The target was a BetI-type transcriptional repressor C-terminal domain-containing protein from Ktedonobacteria.

Target sequence: MNSSPPPLSLSITYKQAQRLTHYIQIFRRFAWENIEPTAERNAELRALQALHGRIMSKMDQHNESITLSIMPDERLAMKMMISHVLGRYQVSAATRERTLAIADLTALKSFLDGN

Starting minibinder sequence: KVKAFEEFVETANKFQKFLERVNEEEPSERLAKVTRELYRLMSKLIEADDKEEFEEIEKEILKLIDEN

Folding the sequences together gives this model.
Amino acid sequence: MNSSPPPLSLSITYKQAQRLTHYIQIFRRFAWENIEPTAERNAELRALQALHGRIMSKMDQHNESITLSIMPDERLAMKMMISHVLGRYQVSAATRERTLAIADLTALKSFLDGN
Amino acid sequence: KVKAFEEFVETANKFQKFLERVNEEEPSERLAKVTRELYRLMSKLIEADDKEEFEEIEKEILKLIDEN
Repeated sequence: MNSSPPPLSLSITYKQAQRLTHYIQIFRRFAWENIEPTAERNAELRALQALHGRIMSKMDQHNESITLSIMPDERLAMKMMISHVLGRYQVSAATRERTLAIADLTALKSFLDGN
Repeated sequence: KVKAFEEFVETANKFQKFLERVNEEEPSERLAKVTRELYRLMSKLIEADDKEEFEEIEKEILKLIDEN
């Protein structure tokens, strides 16, 4: 309480979790070529790696609904990821996958901004 | 740079389409094993330290999807 905010609780479906892992890896691939390798970038990538690992662990339980605790550093890293990945999808060719990605990332952005 | 980004997006799209096919079809031990291997490769991507290692794992993912 007095040293950091509590983690955010995000509830998503198994399929949304699968797609979230893909967005994280899309961002990591993008970041290596397009974002300067500062300590801040590297810390944000490590936060996303940690989040990805927890998502995979939760998916191993094969529940249709997954609840993730989003740590403060992961929240910041997710906002950076969404900013870049959403922007890239918005200028991409229209496909069903693009439509899903925009919906997913827009909803996630709204969730993070509202908290 | 834009091109490299789109290549991984294509990999992610193929992965998503494969998983949708598996979810819509009758259960199969072969597809279940392929799906488990795809998830193992995704976990391995978490540990990739550079672009070359990441791309090697990406190629394995694509090969596995293309073969199944």

All structures and binding effects described here were predicted by computation, and none was measured in an experiment.

## Candidate 1: positions 49 and 50

Glutamate in place of both Asp49 and Asp50, in a binder loop, left predicted binding essentially unchanged. Each substitution lengthened a side chain while keeping its negative charge. Neither design could be placed reliably on the target, and the starting sequence remained the parent, the design on which the next candidate was built.

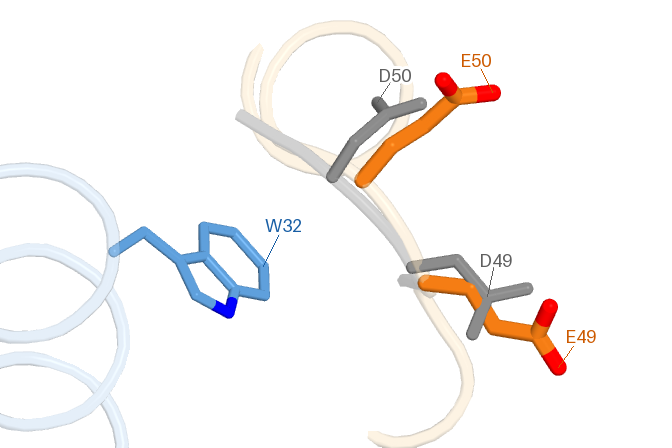
Glutamate in place of binder Asp49 and Asp50, with old side chains in gray, new ones in orange and target Trp32 in blue. The close-ups each come from a single predicted structure, whose polar contacts are dashed; the text goes by what most predictions agree on, which may be fewer bonds.

## Candidate 2: positions 5 and 45

Tyrosine in place of Phe5 in the binder's first helix, with histidine in place of Leu45 in its second, was disfavored by the calculation. Both made a hydrophobic side chain more polar, but no dependable model of the complex was available to explain the result. The pair was dropped.

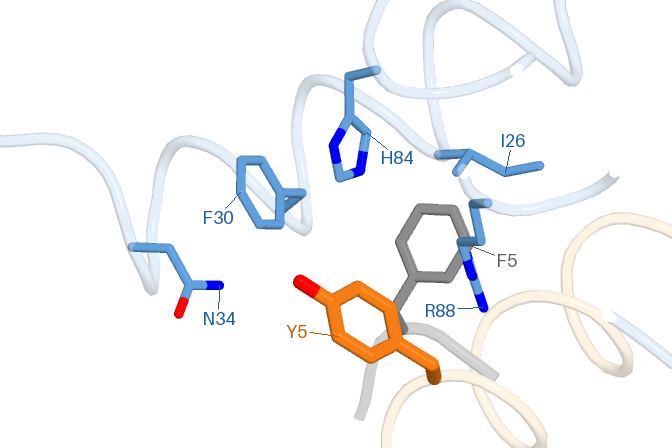
Tyrosine in place of binder Phe5, with target Ile26, Phe30 and Arg88.

## Candidate 3: position 43

With leucine in place of Ser43 in the second helix, predicted affinity fell. A small hydroxyl-bearing side chain had become larger and hydrophobic, but the binding geometry was too uncertain to suggest why that mattered. Serine was kept.

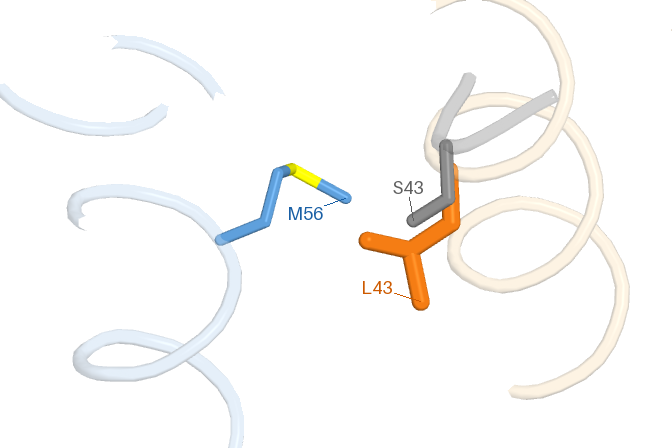
Leucine in place of binder Ser43, with target Met56.

## Candidate 4: positions 16 and 46

A candidate with methionine in place of both Gln16 in the first helix and Ile46 in the second was predicted to bind more weakly. Its contacts could not be assigned with confidence, nor the effects of the substitutions separated. The parent was retained.

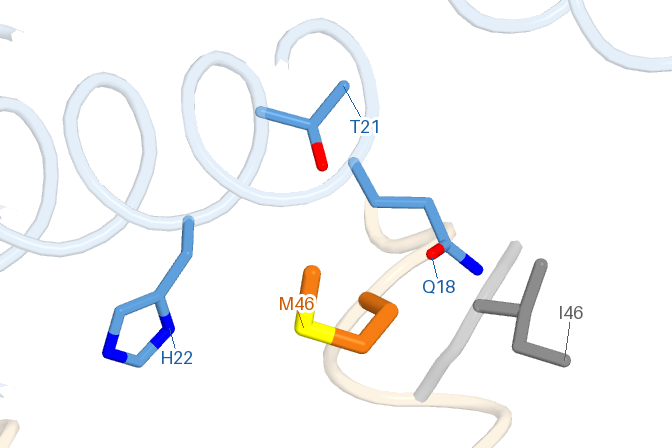
Methionine in place of binder Ile46, with the parent superimposed on the candidate's pose beside target Gln18, Thr21 and His22.

## Candidate 5: position 45

Glutamate in place of Leu45 gave weaker predicted binding and was discarded. Both polar replacements at this second-helix position had now appeared in disfavored candidates. This suggested a need for a hydrophobic side chain, although there was no reliable structure of the complex to support the inference.

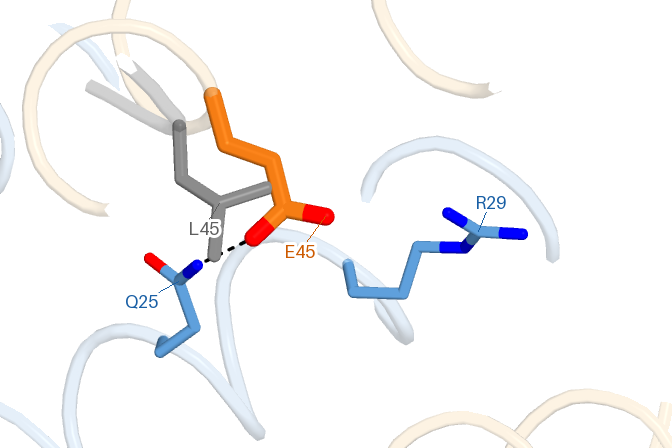
Glutamate in place of binder Leu45, with target Gln25 and Arg29.

## Candidate 6: position 46

With alanine in place of Ile46, predicted affinity rose sharply. The binder now took up a well-defined position, in which Ala46, near the end of the second helix, rested against target His52 and hydrogen-bonded through its backbone to target Arg28.

Because a backbone hydrogen bond needs no particular side chain, the likely explanation was steric: removing the bulky, branched isoleucine may have let the helix approach closely enough to form it. This candidate became the parent.

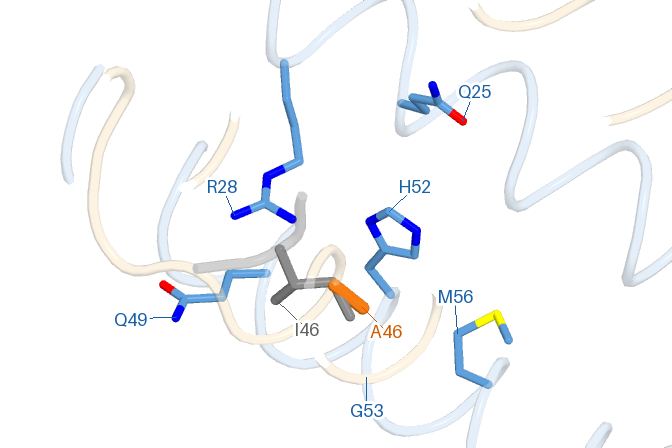
Alanine in place of binder Ile46, with target Gln25, Arg28, Gln49 and His52.

## Candidate 7: positions 12 and 19

Glutamine in place of Ala12 and threonine in place of Leu19, both in the first helix, weakened predicted binding. Ala12 had lain against target His22 and Ile26. Glutamine kept that packing and added a hydrogen bond to target Gln25, but the backbone hydrogen bond to His22 disappeared. The shorter threonine scarcely reached target Gln18, against which leucine had packed.

Elsewhere, binder Leu45 gained a backbone hydrogen bond to target Arg28, while binder Tyr39 lost contact with target His62. The losses apparently outweighed the gains, and neither substitution was kept.

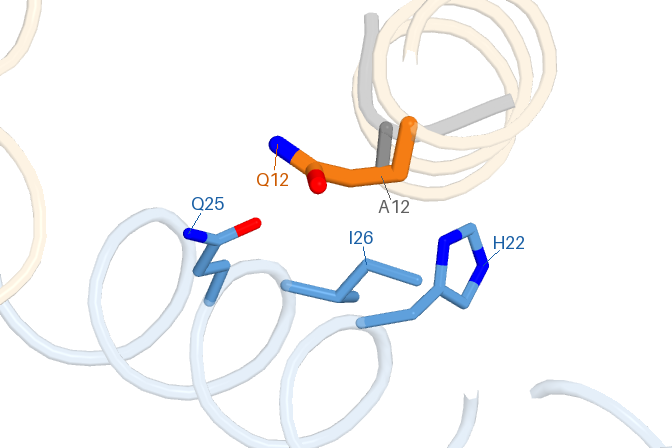
Glutamine in place of binder Ala12, with target His22, Gln25 and Ile26.

## Candidate 8: position 16

Methionine in place of Gln16, this time alone, was strongly disfavored by the calculation. In the parent, this first-helix glutamine only grazed target Gln18, Arg19 and His22, yet with methionine the binder no longer had a credible placement. The polar amide may have suited these polar neighbors better, but such light contacts did not explain so large an effect. Gln16 stayed.

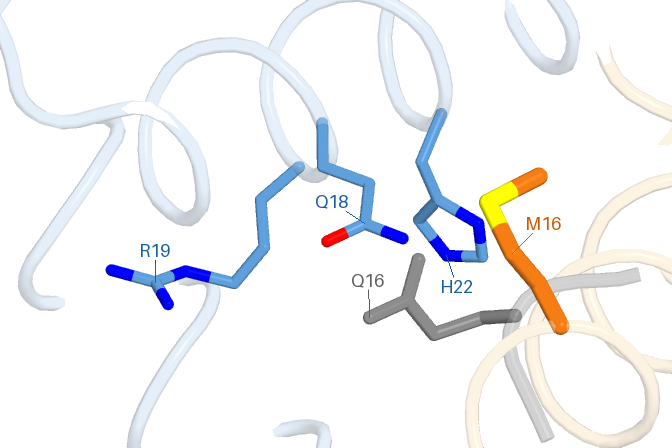
Methionine in place of binder Gln16, superimposed on the parent's pose beside target Gln18, Arg19 and His22.

## Candidate 9: positions 8 and 55

Tryptophan in place of Phe8 in the first helix, with aspartate in place of Glu55 in the third, lowered predicted affinity. The larger ring met the same target residues as before: Ile26, Arg29, Phe30 and Glu33. Aspartate preserved the salt bridge to target Arg29 and avoided the like charge of Glu33, but no longer packed against the arginine.

Binder Phe54 and Glu58 also lost their packing against Arg29, and binder Lys51 came close to its positive charge. Binder Leu19 parted from target Gln18, although Leu45 gained a backbone hydrogen bond to target Arg28. Poorer packing around Arg29 was a plausible cause of the decline, and the parent stood.

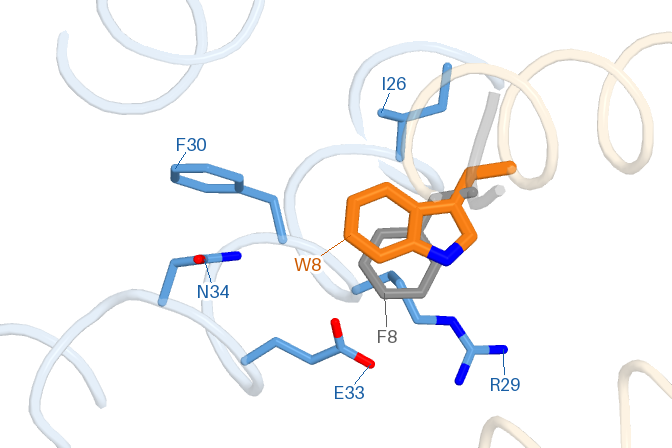
Tryptophan in place of binder Phe8, with target Ile26, Arg29, Phe30 and Glu33.

## Candidate 10: positions 46 and 49

With asparagine in place of Ala46 and glutamate in place of Asp49, the binder was predicted to bind much more tightly. Asn46 retained alanine's contacts with target Arg28 and His52 and added a hydrogen bond to target Gln25. It also packed against target Gln49, with hydrogen bonds involving the backbone of each residue. In the loop, binder Glu49 gave up aspartate's hydrogen bond to target Gln49 and merely brushed target Trp32.

The first helix adjusted too. Binder Gln16 now packed against target Arg19 and hydrogen-bonded to His22, and binder Phe8 exchanged target Phe30 for Gln25, while binder Ala12 and Phe15 lost some packing. The contacts pointed to the compact amide of Asn46 as the likelier source of the gain, though its effect was not isolated. Both substitutions passed into the new parent.

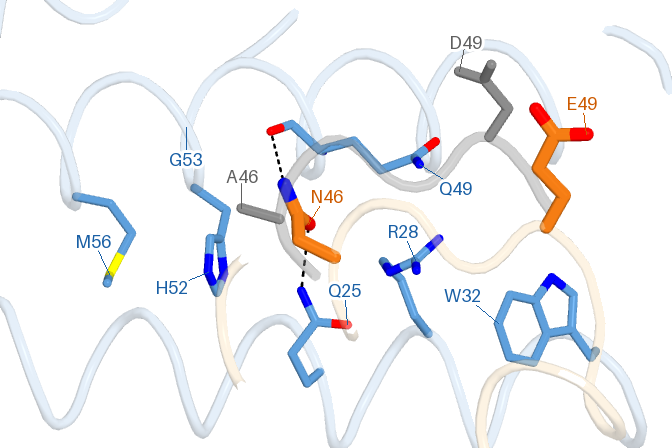
Asparagine in place of binder Ala46 and glutamate in place of Asp49, with target Gln25, Arg28, Trp32, Gln49 and His52.

## Candidate 11: positions 42 and 47

Aspartate in place of Met42 and glutamine in place of Glu47, both in the second helix, made predicted binding far weaker. Methionine's packing against target His22 gave way to hydrogen bonds with target Gln25 and His52. Position 47 only traded a marginal contact with target Arg28 for one with Gln49.

Binder Asn46 lost its hydrogen bond to Gln25, and binder Gln16 its packing against target Arg19. New interactions, including a salt bridge from binder Lys17 to target Glu97, did not compensate. Stripping water from a carboxylate is costly, which may explain why the added bonds were not enough. The candidate was set aside.

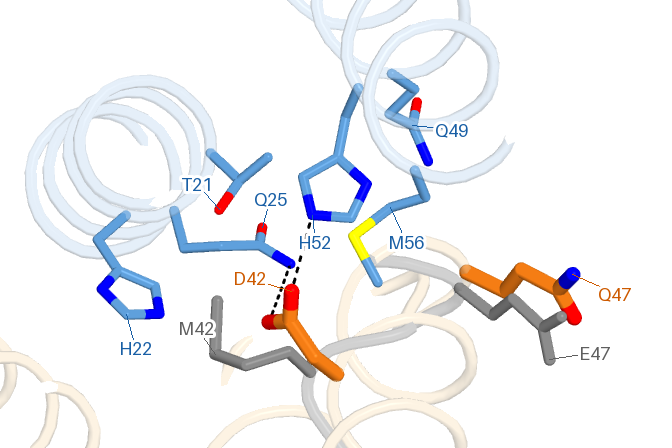
Aspartate in place of binder Met42 and glutamine in place of Glu47, with target His22, Gln25, Gln49 and His52.

## Candidate 12: positions 42 and 46

When aspartate in place of Met42 was paired with alanine in place of Asn46, predicted affinity fell steeply. Asp42 again left target His22 and hydrogen-bonded to Gln25. Ala46 kept the backbone bonds to target Arg28 and Gln49 and the contact with His52, but lacked asparagine's side-chain hydrogen bonds. Either loss could have contributed, and the parent was unchanged.

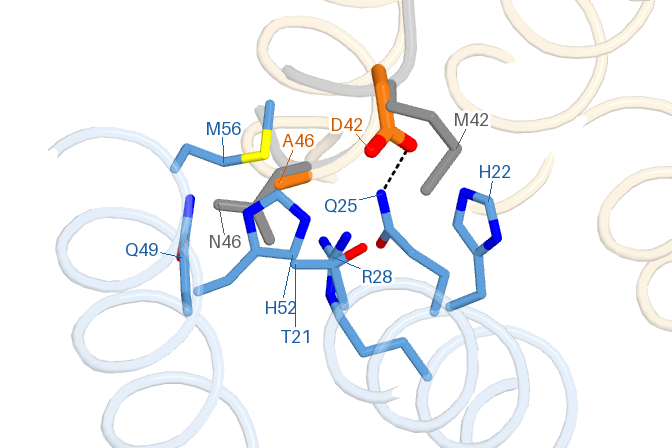
Aspartate in place of binder Met42 and alanine in place of Asn46, with target His22, Gln25, Arg28, Gln49 and His52.

## Candidate 13: positions 17 and 42

Arginine in place of Lys17 in the first helix, together with aspartate in place of Met42, was disfavored by the calculation. Arginine turned a packing contact with target Glu97 into a salt bridge. Asp42 once more lost target His22 and bonded to Gln25 and His52, while binder Asn46 switched a hydrogen bond from Gln25 to His52. As the common feature of three disfavored candidates, Asp42 was the probable liability. Neither substitution was adopted from this candidate.

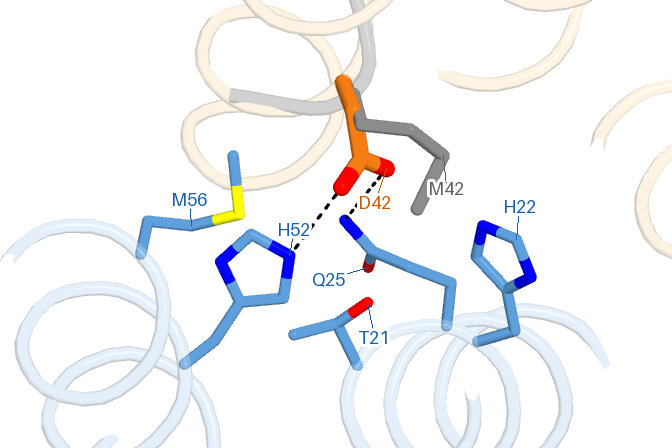
Aspartate in place of binder Met42, with target His22, Gln25 and His52.

## Candidate 14: positions 12 and 46

A binder with methionine in place of Ala12 and alanine in place of Asn46 was predicted to bind much more weakly. Met12 reached target Ile26 as well as His22, but binder Gln16 lost its hydrogen bond to that histidine. Position 46 lost its side-chain hydrogen bonds and its backbone bond to target Arg28. Crowding near His22 and a looser hold by the second helix were both possible causes. The parent was kept.

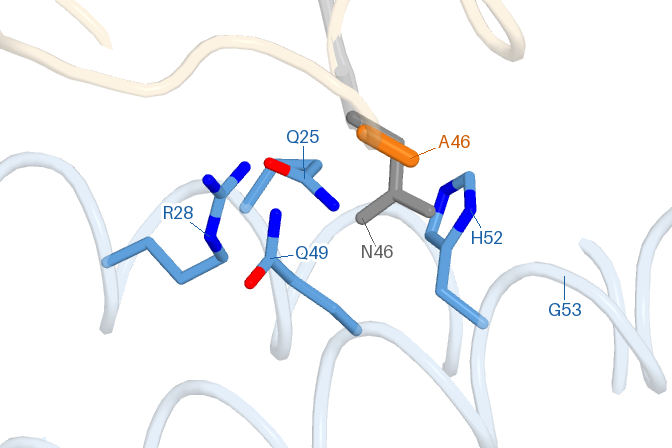
Alanine in place of binder Asn46, with target Gln25, Arg28, Gln49 and His52.

## Candidate 15: position 42

Leucine in place of Met42 caused a large fall in predicted affinity. Leucine lay against target Met56 instead of His22, and the effects spread to the first helix. Binder Phe5 and Val9 lost contact with target Ile26, and binder Gln16 lost its hydrogen bond to His22, though new contacts formed, such as binder Ala12 with Ile26.

Hydrophobicity alone therefore seemed insufficient. The flexible, unbranched methionine probably fitted against His22 in a way that neither leucine nor aspartate could, and it was retained.

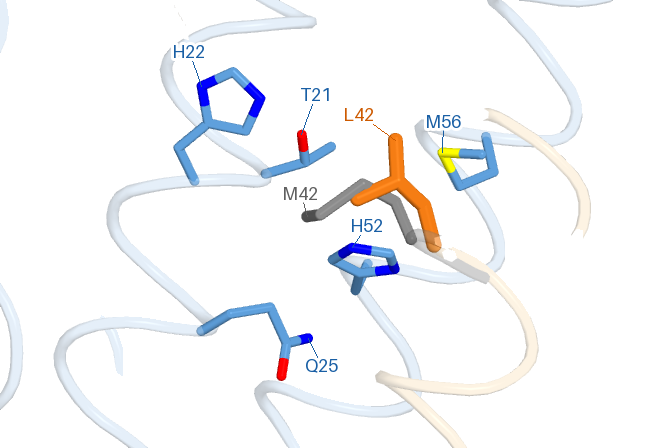
Leucine in place of binder Met42, with target His22 and Met56.

## Candidate 16: positions 17 and 51

Tyrosine in place of Lys17 and glutamate in place of Lys51 made no appreciable difference to predicted binding. Tyrosine kept the packing against target Glu97 and added a hydrogen bond to it. In the third helix, Lys51 had formed a salt bridge with target Glu33 while lying near the like charge of target Arg29. Glutamate reversed this arrangement, so each charge met both attraction and repulsion, perhaps with little net change. The parent was not replaced.

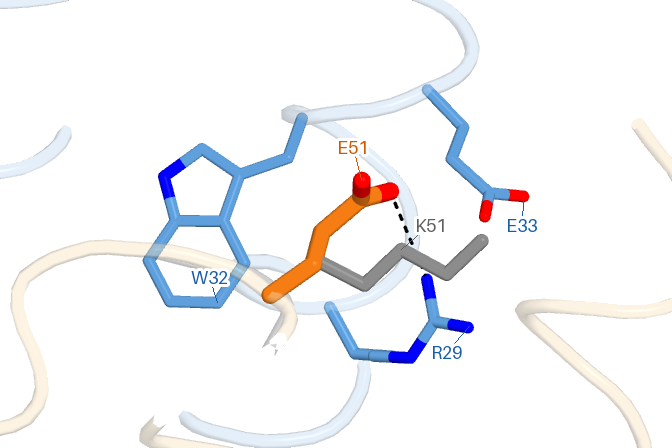
Glutamate in place of binder Lys51, with target Arg29, Trp32 and Glu33.

## Candidate 17: positions 13 and 17

With histidine in place of Asn13 and arginine in place of Lys17, predicted binding was stronger. Both original residues, a turn apart on the first helix, had simply rested against target Glu97. His13 kept that contact and added packing and a hydrogen bond with target Tyr89, as a polar aromatic ring can, while Arg17 formed a salt bridge with Glu97. Neither was tested alone, so the gain belonged to the pair, and both were kept.

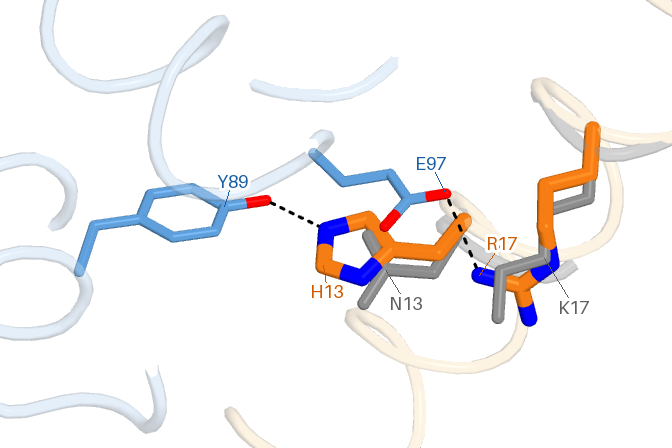
Histidine in place of binder Asn13 and arginine in place of Lys17, with target Tyr89 and Glu97.

## The resulting design and the target's preferences

Candidate 17 was the best design overall and was predicted to bind far more tightly than the starting binder. It differed from that sequence by His13, Arg17, Asn46 and Glu49.

Final sequence: KVKAFEEFVETAHKFQRFLERVNEEEPSERLAKVTRELYRLMSKLNEAEDKEEFEEIEKEILKLIDEN

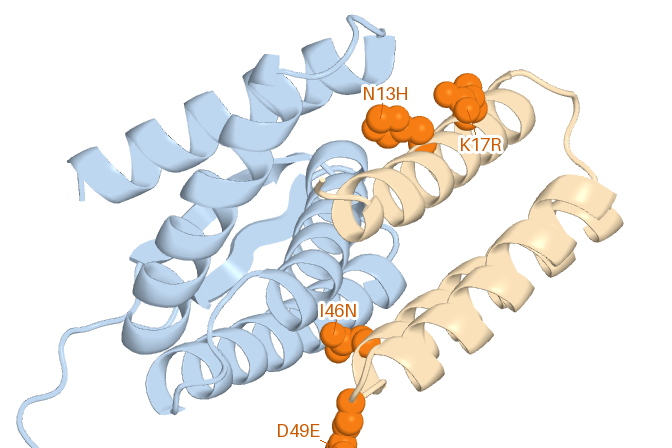
The final complex, with the target in pale blue, the binder in pale orange and side chains that differ from the start as orange spheres.

The predictions favored, most clearly, a compact residue at binder position 46. Alanine did far better than isoleucine, and the best designs carried asparagine, hydrogen-bonded to target Gln25, Arg28 and Gln49. The accompanying Glu49 made little contact. Around target His22, the preferred binder residues were a flexible methionine at 42, a polar glutamine at 16 and, less certainly, a small alanine at 12.

Hydrophobic binder residues supplied much of the remaining modelled interface. Phe5, Phe8 and Val9 covered target Ile26, Leu45 and Phe54 met target Gln25, Leu19 met target Gln18, and Tyr39 lay against target Met56 and Met59. The calculation also favored histidine at 13 together with arginine at 17, facing target Tyr89 and Glu97, while binder Glu20 and Glu55 paired with target Arg96 and Arg29, respectively.

The predictions argued against bulky hydrophobic residues at 46, leucine at 42, methionine at 16 and, in the starting design, glutamate at 45 and leucine at 43. Aspartate at 42 and larger residues at 12 were disfavored in every combination tried. Extra hydrogen bonds generally brought no predicted benefit when they came at the expense of existing contacts with target His22.